# Substitutions in a minibinder against a Hymenobacter cofactor biosynthesis protein

A loop tyrosine stood out at the target site, offering the binder both a backbone hydrogen bond and an aromatic surface. The target was a dinitrogenase iron-molybdenum cofactor biosynthesis domain-containing protein from Hymenobacter, possibly a single domain of it, and the binder was a 77-residue miniprotein.

Target sequence: MQALILVTGQSNLLSRFRTILQIRFSTATIAEYGNPGEFVVQFSGHHQLFVEYYGQNLADWDDDEVAFIKSALPTAQHVYSLGYRGIEFAKQAIISLANSVEMIVDNDCGTLLTGADFVRKVLAEPNWYWFDDL

Starting binder sequence: KKPKYQLVPLLIQLDEPILVNVIAEVDGKKVKEVNTLRKEFFVVFRFRLEAKTLRITIKDEFGNIKIIDLPLSLFKN

This is the structural model for those sequences.
């Protein structure tokens, strides 16, 4: 299973993310599963989103990537994980989340963009299978 | 290259709902900690593709400890 890594300016967005995804996926099951506020959205074993807060550690990015993140989010950098089964499920989720919350999105496949630019790319390239970028 | 990380949602099932602290370590480094009272829960952990080992340490409120050591090759494609 893979993740989109989301960097935002706020530490308390799990409940807001849950609300956005409940609205977008109104017939899905949503449940807490780990630490308080961490949740899973699922239709089936093949369509799952695992949403977690990772804190403020930027050690997984190199200096140029950190500079990009900090230029877009200069005040604070809070890391969330959108773990996914189903790339199209992840695409629909990120469209809803990034339209509502200012963020940086890292698909862990070589694409690191603002939320707005990531959404623009997903919509412009509906067949984008970002595992092919590796 | 491949993605930097893989995620694994590991399902933990207890005989009854007790307070547990669960630590996941990848190659000896903590990557996730879960504190929960649920009977059934996930530990979602990530690892770099070159990583080799996973240790899950479950400690309950009574001082009992269970350690599970797994090769990460079990979760790689």
């Amino acid at each position: 299973m893979q993740a989109l890594i989301l960097v935002t300016g706020q530490s308390n967005l799990l409940s807001r993310f849950r609300t956005i995804l409940q609205i977008r996926f109104s017939t899905a099951t949503i449940a807490e599963y780990g630490n308080p506020g961490e949740f899973v959205v699922q239709f089936s074993g093949h369509h799952q989103l695992f949403v977690e807060y990772y804190g403020q550690n930027l050690a997984d990015w190199d200096d140029d990537e950190v500079a990009f993140i900090k230029s877009a989010l200069p005040t604070a950098q809070h890391v969330y994980s959108l773990g996914y089964r189903g790339i199209e499920f992840a695409k629909q989720a990120i469209i809803s989340l990034a339209n509502s919350v200012e963020m940086i999105v890292d698909n862990d496949c070589g694409t690191l963009l603002t939320g707005a630019d990531f959404v623009r790319k997903v919509l412009a390239e509906p067949n984008w299978y970002w595992f092919d970028d590796l | 290259k491949k993605p930097k990380y893989q995620l694994v949602p590991l399902l933990i099932q207890l005989d009854e709902p007790i307070l547990v602290n669960v630590i996941a370590e990848v190659d000896g480094k903590k990557v996730k900690e879960v504190n929960t009272l649920r009977k059934e829960f996930f530990v979602v952990f990530r690892f770099r593709l070159e990583a080799k080992t996973l240790r899950i340490t479950i400690k309950d409120e009574f001082g009992n400890i269970k350690i599970i050591d797994l090769p990460l090759s079990l979760f790689k494609n």

All structures and outcomes here were computed, and none was tested by experiment. Each mutant was compared with the baseline, the best design up to that point.

## Pro9→Phe

Pro9→Phe appeared to impair predicted binding severely. In the binder's first strand, proline had rested against target Met1 and Phe50. With phenylalanine the binder could not be placed reliably, perhaps because the large ring did not fit there.

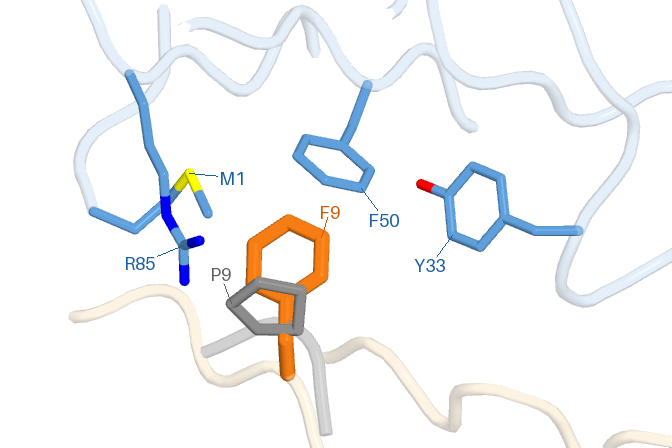
Pro9→Phe, with the old side chain in gray, the new one in orange, and target Met1, Tyr33, Phe50 and Arg85 in blue. Here and below, any dashes link polar atoms that lie close in one sampled model; some don't hold up in repeat predictions, and the text doesn't count them.

## Phe42→Tyr

The predicted change in binding for Phe42→Tyr was an increase. Both residues, in the fourth strand, made a backbone hydrogen bond with target Tyr33 and lay against Tyr33 and Phe50. Binder Lys4 and Leu7 lost packing with target Asp108 and Ala3, respectively. A hydroxyl may suit a partly exposed ring, but the contacts did not explain the gain. Tyr42 entered the baseline.

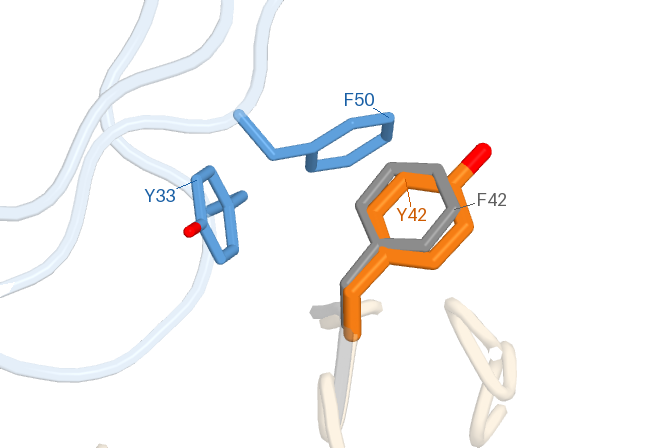
Phe42→Tyr beside target Tyr33 and Phe50.

## Glu33→Tyr

The binder was changed by Glu33→Tyr, and weaker modelled binding followed. This third-strand position kept its backbone hydrogen bond to target Asn35, but binder Tyr42 lost its backbone bond with target Tyr33, suggesting a shift in how the sheet sat.

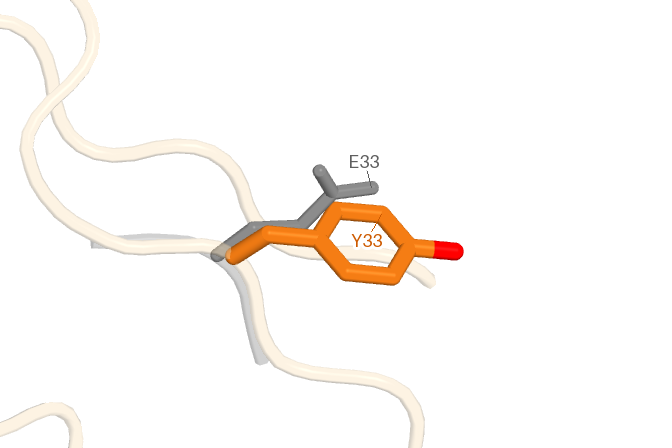
Glu33→Tyr in the binder, with no target residue near enough to draw.

## Tyr42→Arg

Tyr42→Arg weakened predicted affinity. Arginine only grazed target Tyr33, Gly34 and Phe50, giving up the tyrosine's packing and backbone bond. New contacts elsewhere, including a salt bridge from binder Lys4 to target Glu65, did not compensate. This aromatic patch seemed to prefer an aromatic partner.

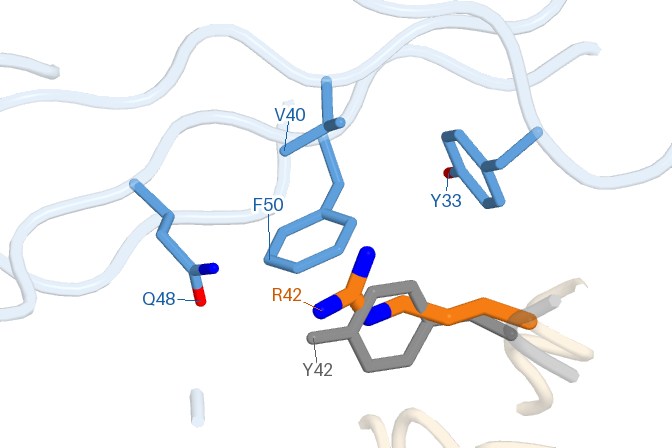
Tyr42→Arg with target Tyr33, Val40, Gln48 and Phe50.

## Leu7→Ala

Leu7→Ala appeared to reduce computed binding. Alanine preserved this first-strand position's backbone pairing and packing with target Met1. Binder Arg46 gained contact with target Ile5, while binder Tyr42 lost its backbone bond to target Tyr33. Leucine's bulk may have helped set the angle between the proteins.

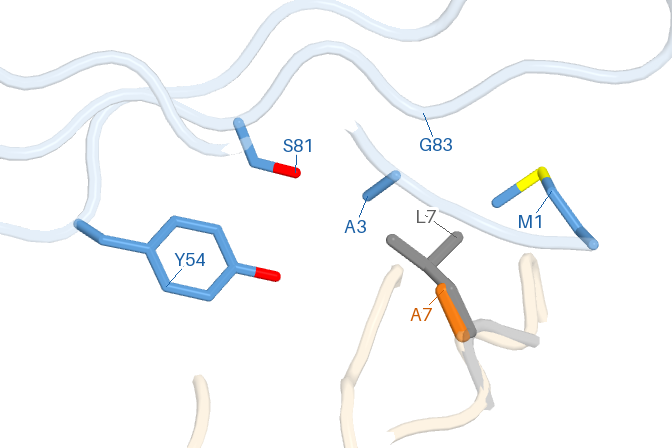
Leu7→Ala among target Met1, Ala3, Tyr54, Ser81 and Gly83.

## Val34→His

For Val34→His, the expected change in binding was a decrease. Histidine, in the third strand, still touched target Gly34, and binder Tyr42 gained a hydrogen bond to target Gln48. However, binder Glu33 and Asn35 lost their backbone bonds to the target's Asn35, and binder Arg38 lost packing with target Glu32. The larger ring may have pushed the strand off this target loop.

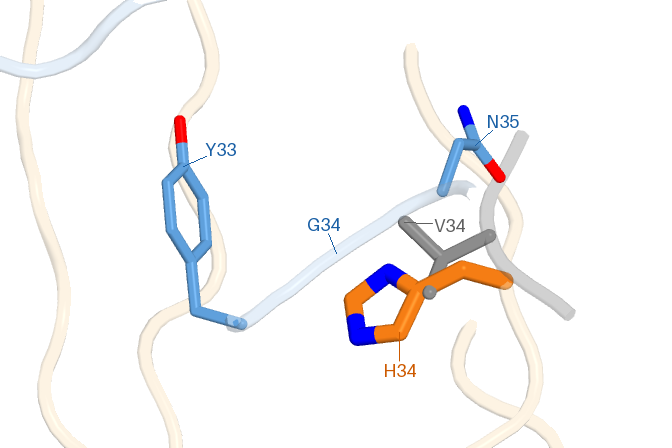
Val34→His next to target Tyr33, Gly34 and Asn35.

## Lys32→His

The binder received Lys32→His, and what followed was a large predicted impairment. From the third strand, lysine had formed salt bridges with target Glu38 and Glu52. The mutant yielded no trustworthy complex. Histidine is shorter and mostly uncharged, so it probably could not serve those carboxylates.

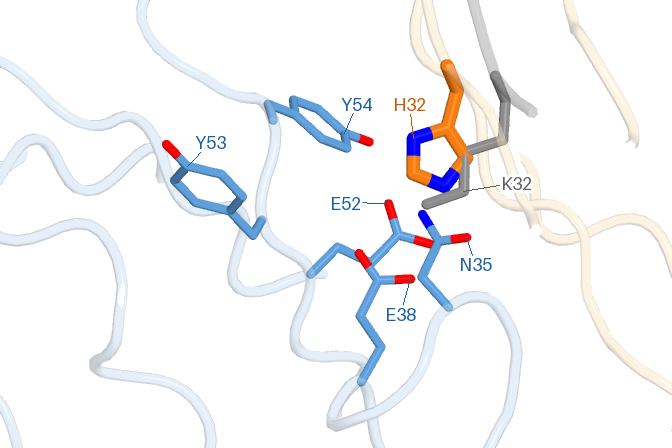
Lys32→His with target Asn35, Glu38, Glu52, Tyr53 and Tyr54.

## Val34→Ser

Val34→Ser lowered modelled affinity. Valine's packing against target Gly34 gave way to a faint contact with target Asn35. Binder Lys4 and Leu7 picked up contacts elsewhere, but a small polar side chain seemed a poor replacement for valine's nonpolar surface.

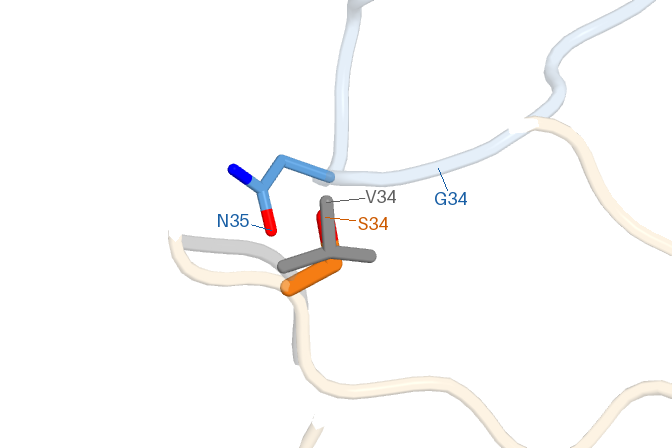
Val34→Ser beside target Gly34 and Asn35.

## Pro9→Ser

Pro9→Ser appeared to impair predicted binding. Serine kept contact with target Phe50 and added a hydrogen bond to Arg85, but no longer packed against Met1. Binder Tyr42 also lost its backbone bond to target Tyr33. Together with the phenylalanine mutant, this suggested a need for something compact and nonpolar.

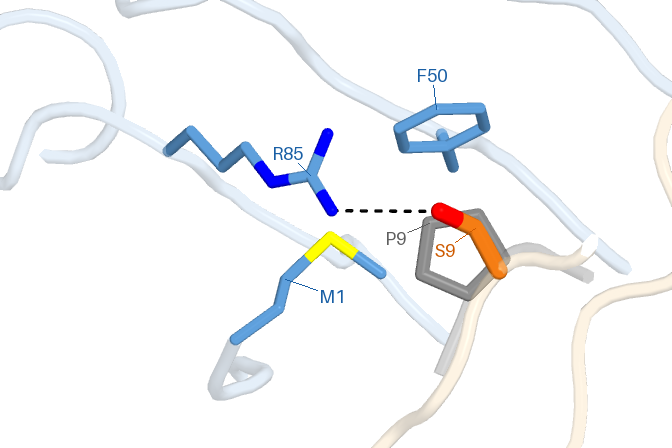
Pro9→Ser with target Met1, Phe50 and Arg85.

## Phe41→Tyr

The computed change in binding for Phe41→Tyr was a steep decrease. This fourth-strand phenylalanine had only brushed target Tyr33, yet the mutant's position on the target was uncertain. The interface contacts did not account for this, though the hydroxyl might have disturbed the binder's own packing.

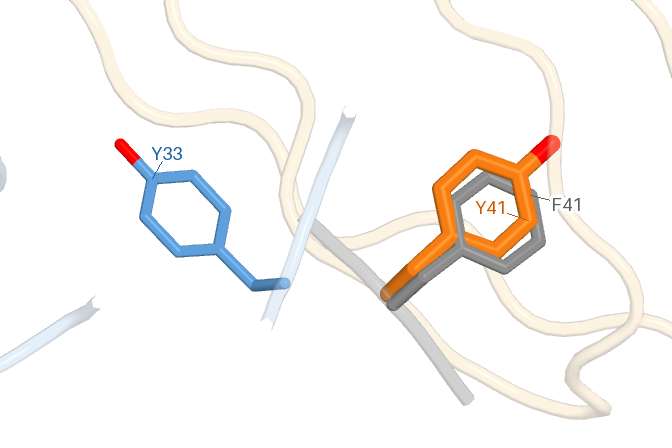
Phe41→Tyr near target Tyr33.

## Glu33→Ser

The binder was altered by Glu33→Ser, and predicted binding declined. The backbone bond to target Asn35 persisted, and no contact change explained the result. Both replacements tried here removed a negative charge, which may have mattered within the binder.

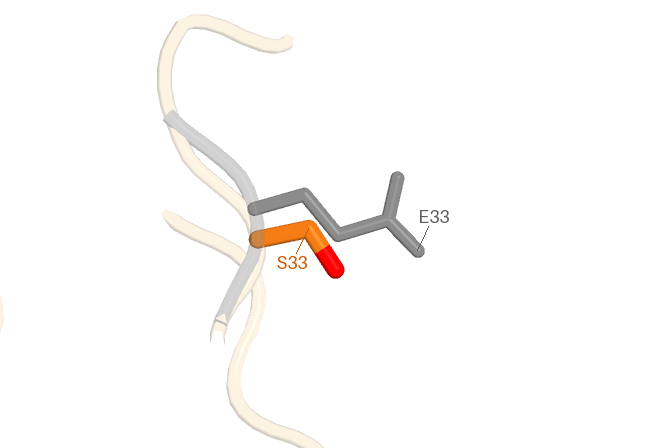
Glu33→Ser in the binder, with no target residue close enough to show.

## Val34→Ala

Val34→Ala weakened expected affinity. Alanine still met target Gly34, and binder Lys4 gained contacts with target Glu65 and Asp108, but the backbone bond from binder Tyr42 to target Tyr33 disappeared. With histidine and serine also behind it, valine seemed to offer a suitable size and shape.

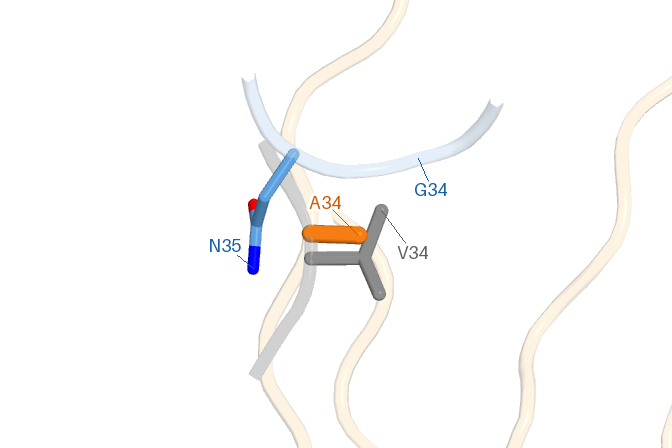
Val34→Ala beside target Gly34 and Asn35.

## Arg46→Val

Arg46→Val appeared to damage modelled binding greatly. The fourth-strand arginine had lain against target Tyr54 and formed a salt bridge with Asp60. No dependable arrangement emerged with valine, presumably because it lacked both the reach and the charge.

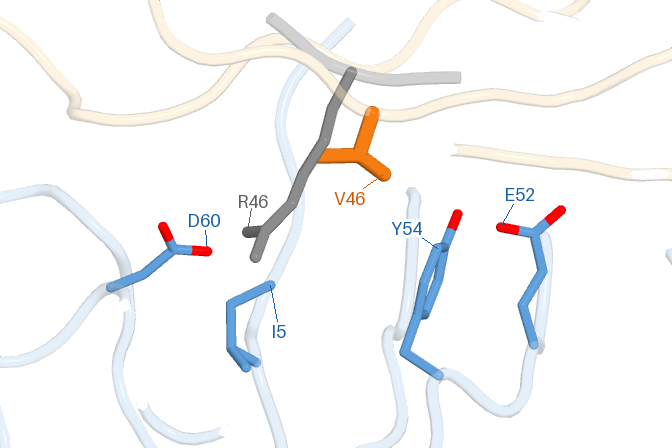
Arg46→Val with target Ile5, Glu52, Tyr54 and Asp60.

## Leu7→Glu

For Leu7→Glu, the predicted change in binding was a decrease. Glutamate retained the contacts with target Met1 and added hydrogen bonds to Tyr54 and Ser81. Among other shifts, binder Val44 lost packing with target Tyr33, and binder Arg38 traded its salt bridge with target Glu32 for a bond to that residue's backbone. The new bonds may not have repaid the cost of partly burying a charge.

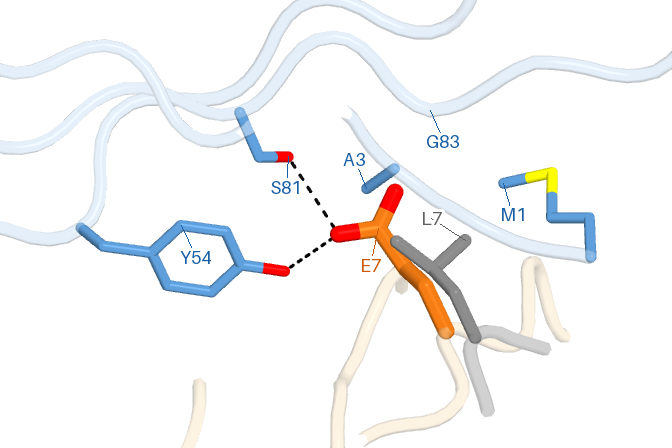
Leu7→Glu among target Met1, Ala3, Tyr54, Ser81 and Gly83.

## Lys32→Arg

The binder was changed by Lys32→Arg, with poorer computed binding as the result. The salt bridges to target Glu38 and Glu52 survived, with added packing against Glu52. However, binder Arg38 lost its contacts with target Glu32, and binder Tyr42 lost its backbone bond to target Tyr33. Charge alone seemed insufficient, and the bulkier tip may have displaced the sheet.

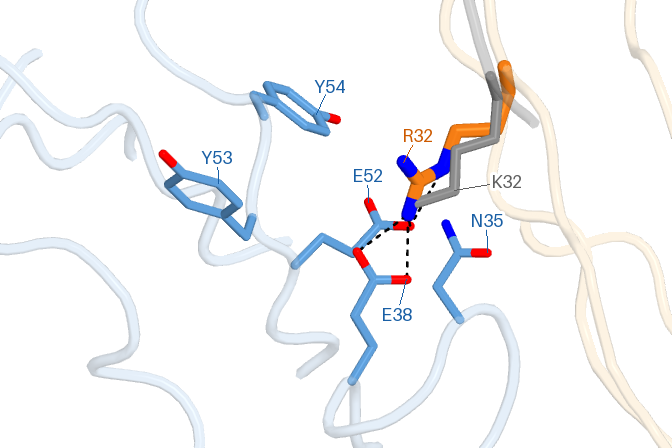
Lys32→Arg with target Asn35, Glu38, Glu52, Tyr53 and Tyr54.

## Val44→Lys

Val44→Lys sharply weakened predicted affinity. Valine, in the fourth strand, had nestled against target Tyr33, Phe50 and Glu52, whereas the mutant had no well-defined bound position. Despite the nearby glutamate, a long charged chain probably did not suit this largely aromatic space.

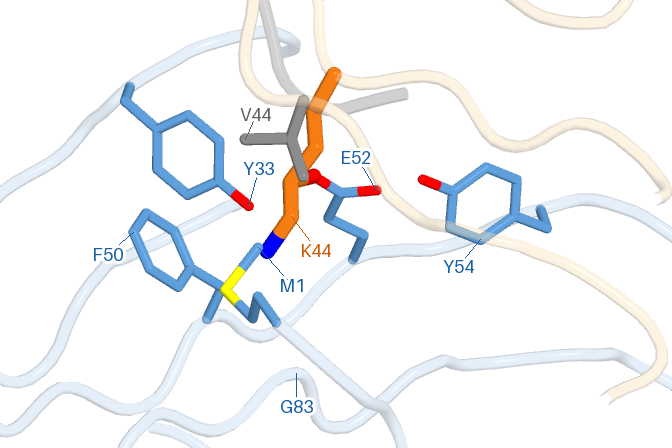
Val44→Lys among target Met1, Tyr33, Phe50, Glu52, Tyr54 and Gly83.

## Tyr5→His

Tyr5→His appeared to improve predicted binding greatly. The first-strand tyrosine had touched and hydrogen-bonded to target Asp60, while its backbone bonded to Asp108. Histidine kept that backbone bond but left Asp60, instead packing against Asp108 and adding a hydrogen bond to it. Binder Arg46 gained a salt bridge with target Asp108 and packing against Ile5. The smaller ring may have made room for the arginine to engage both aspartates. His5 joined Tyr42 in the baseline.

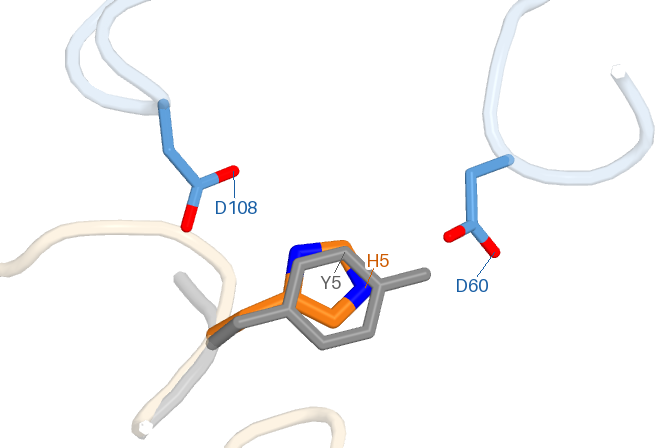
Tyr5→His with target Asp60 and Asp108.

## Lys4→Ile

The modelled change in binding for Lys4→Ile was a large decrease. This loop lysine had held target Asp108 through backbone hydrogen bonding, but isoleucine scarcely reached it. Branching close to the main chain may have disfavored the shape those bonds required.

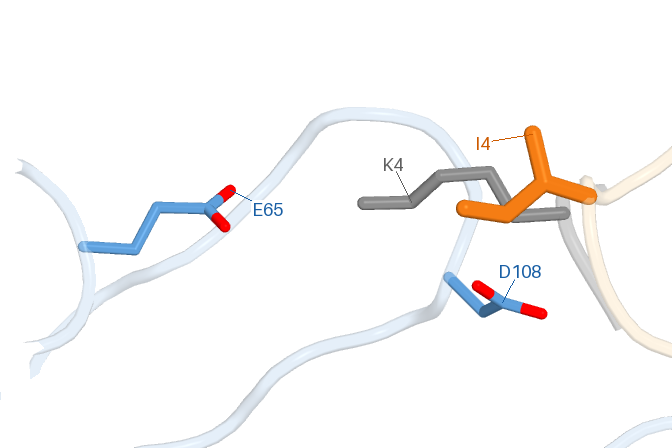
Lys4→Ile near target Glu65 and Asp108.

## Leu7→Thr

The binder received Leu7→Thr, and a marked loss of predicted binding followed. The contacts with target Met1 remained and binder Lys4 gained a salt bridge to target Glu65, but binder Arg46 no longer lay against target Tyr54. These changes hardly explained so large a drop. As with alanine and glutamate, the loss of leucine's nonpolar bulk was a plausible cause.

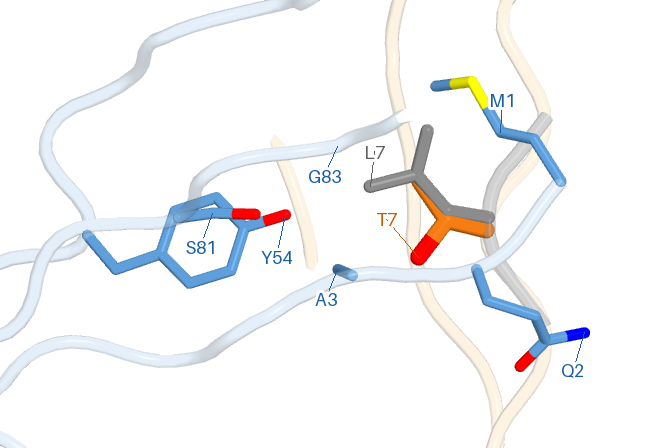
Leu7→Thr among target Met1, Gln2, Ala3, Tyr54, Ser81 and Gly83.

## Tyr5→His + Phe42→Tyr

The best design carried Tyr5→His + Phe42→Tyr. It was predicted to bind far better than the starting binder, and its interface was modelled with confidence.

Final binder sequence: KKPKHQLVPLLIQLDEPILVNVIAEVDGKKVKEVNTLRKEFYVVFRFRLEAKTLRITIKDEFGNIKIIDLPLSLFKN

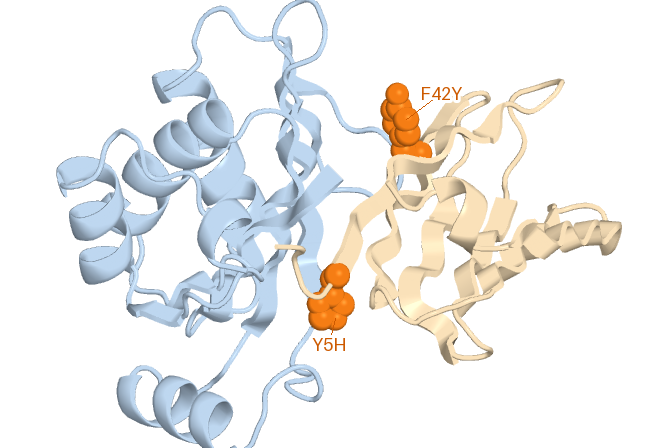
The whole complex, with the target in pale blue, the binder in pale orange, and the side chains from Tyr5→His + Phe42→Tyr as orange spheres.

## What the predictions favored

At target Tyr33 and Phe50, the predictions favored an aromatic residue at binder position 42, preferably tyrosine, beside a compact nonpolar Val44. Binder Leu7 and Pro9 covered target Met1, and Val34 fitted the loop at target Gly34 better than the larger or smaller residues tried. Backbone hydrogen bonds to target Met1, Tyr33, Asn35 and Asp108 tied these patches together.

The target's acidic residues favored partners of a particular shape. Lysine at binder position 32 served Glu38 and Glu52, arginine at 46 served Asp60 and Asp108, and histidine at 5 engaged Asp108 alongside the backbone of binder Lys4.

The predictions disfavored charge at binder positions 7, 42 and 44, added bulk at 9 and 34, and removal of the positive side chains at 32 and 46. They also favored keeping binder Glu33 and Phe41, although those side chains made little contact with the target. An extra hydrogen bond or salt bridge was no guarantee of improvement when existing packing or backbone pairing was lost.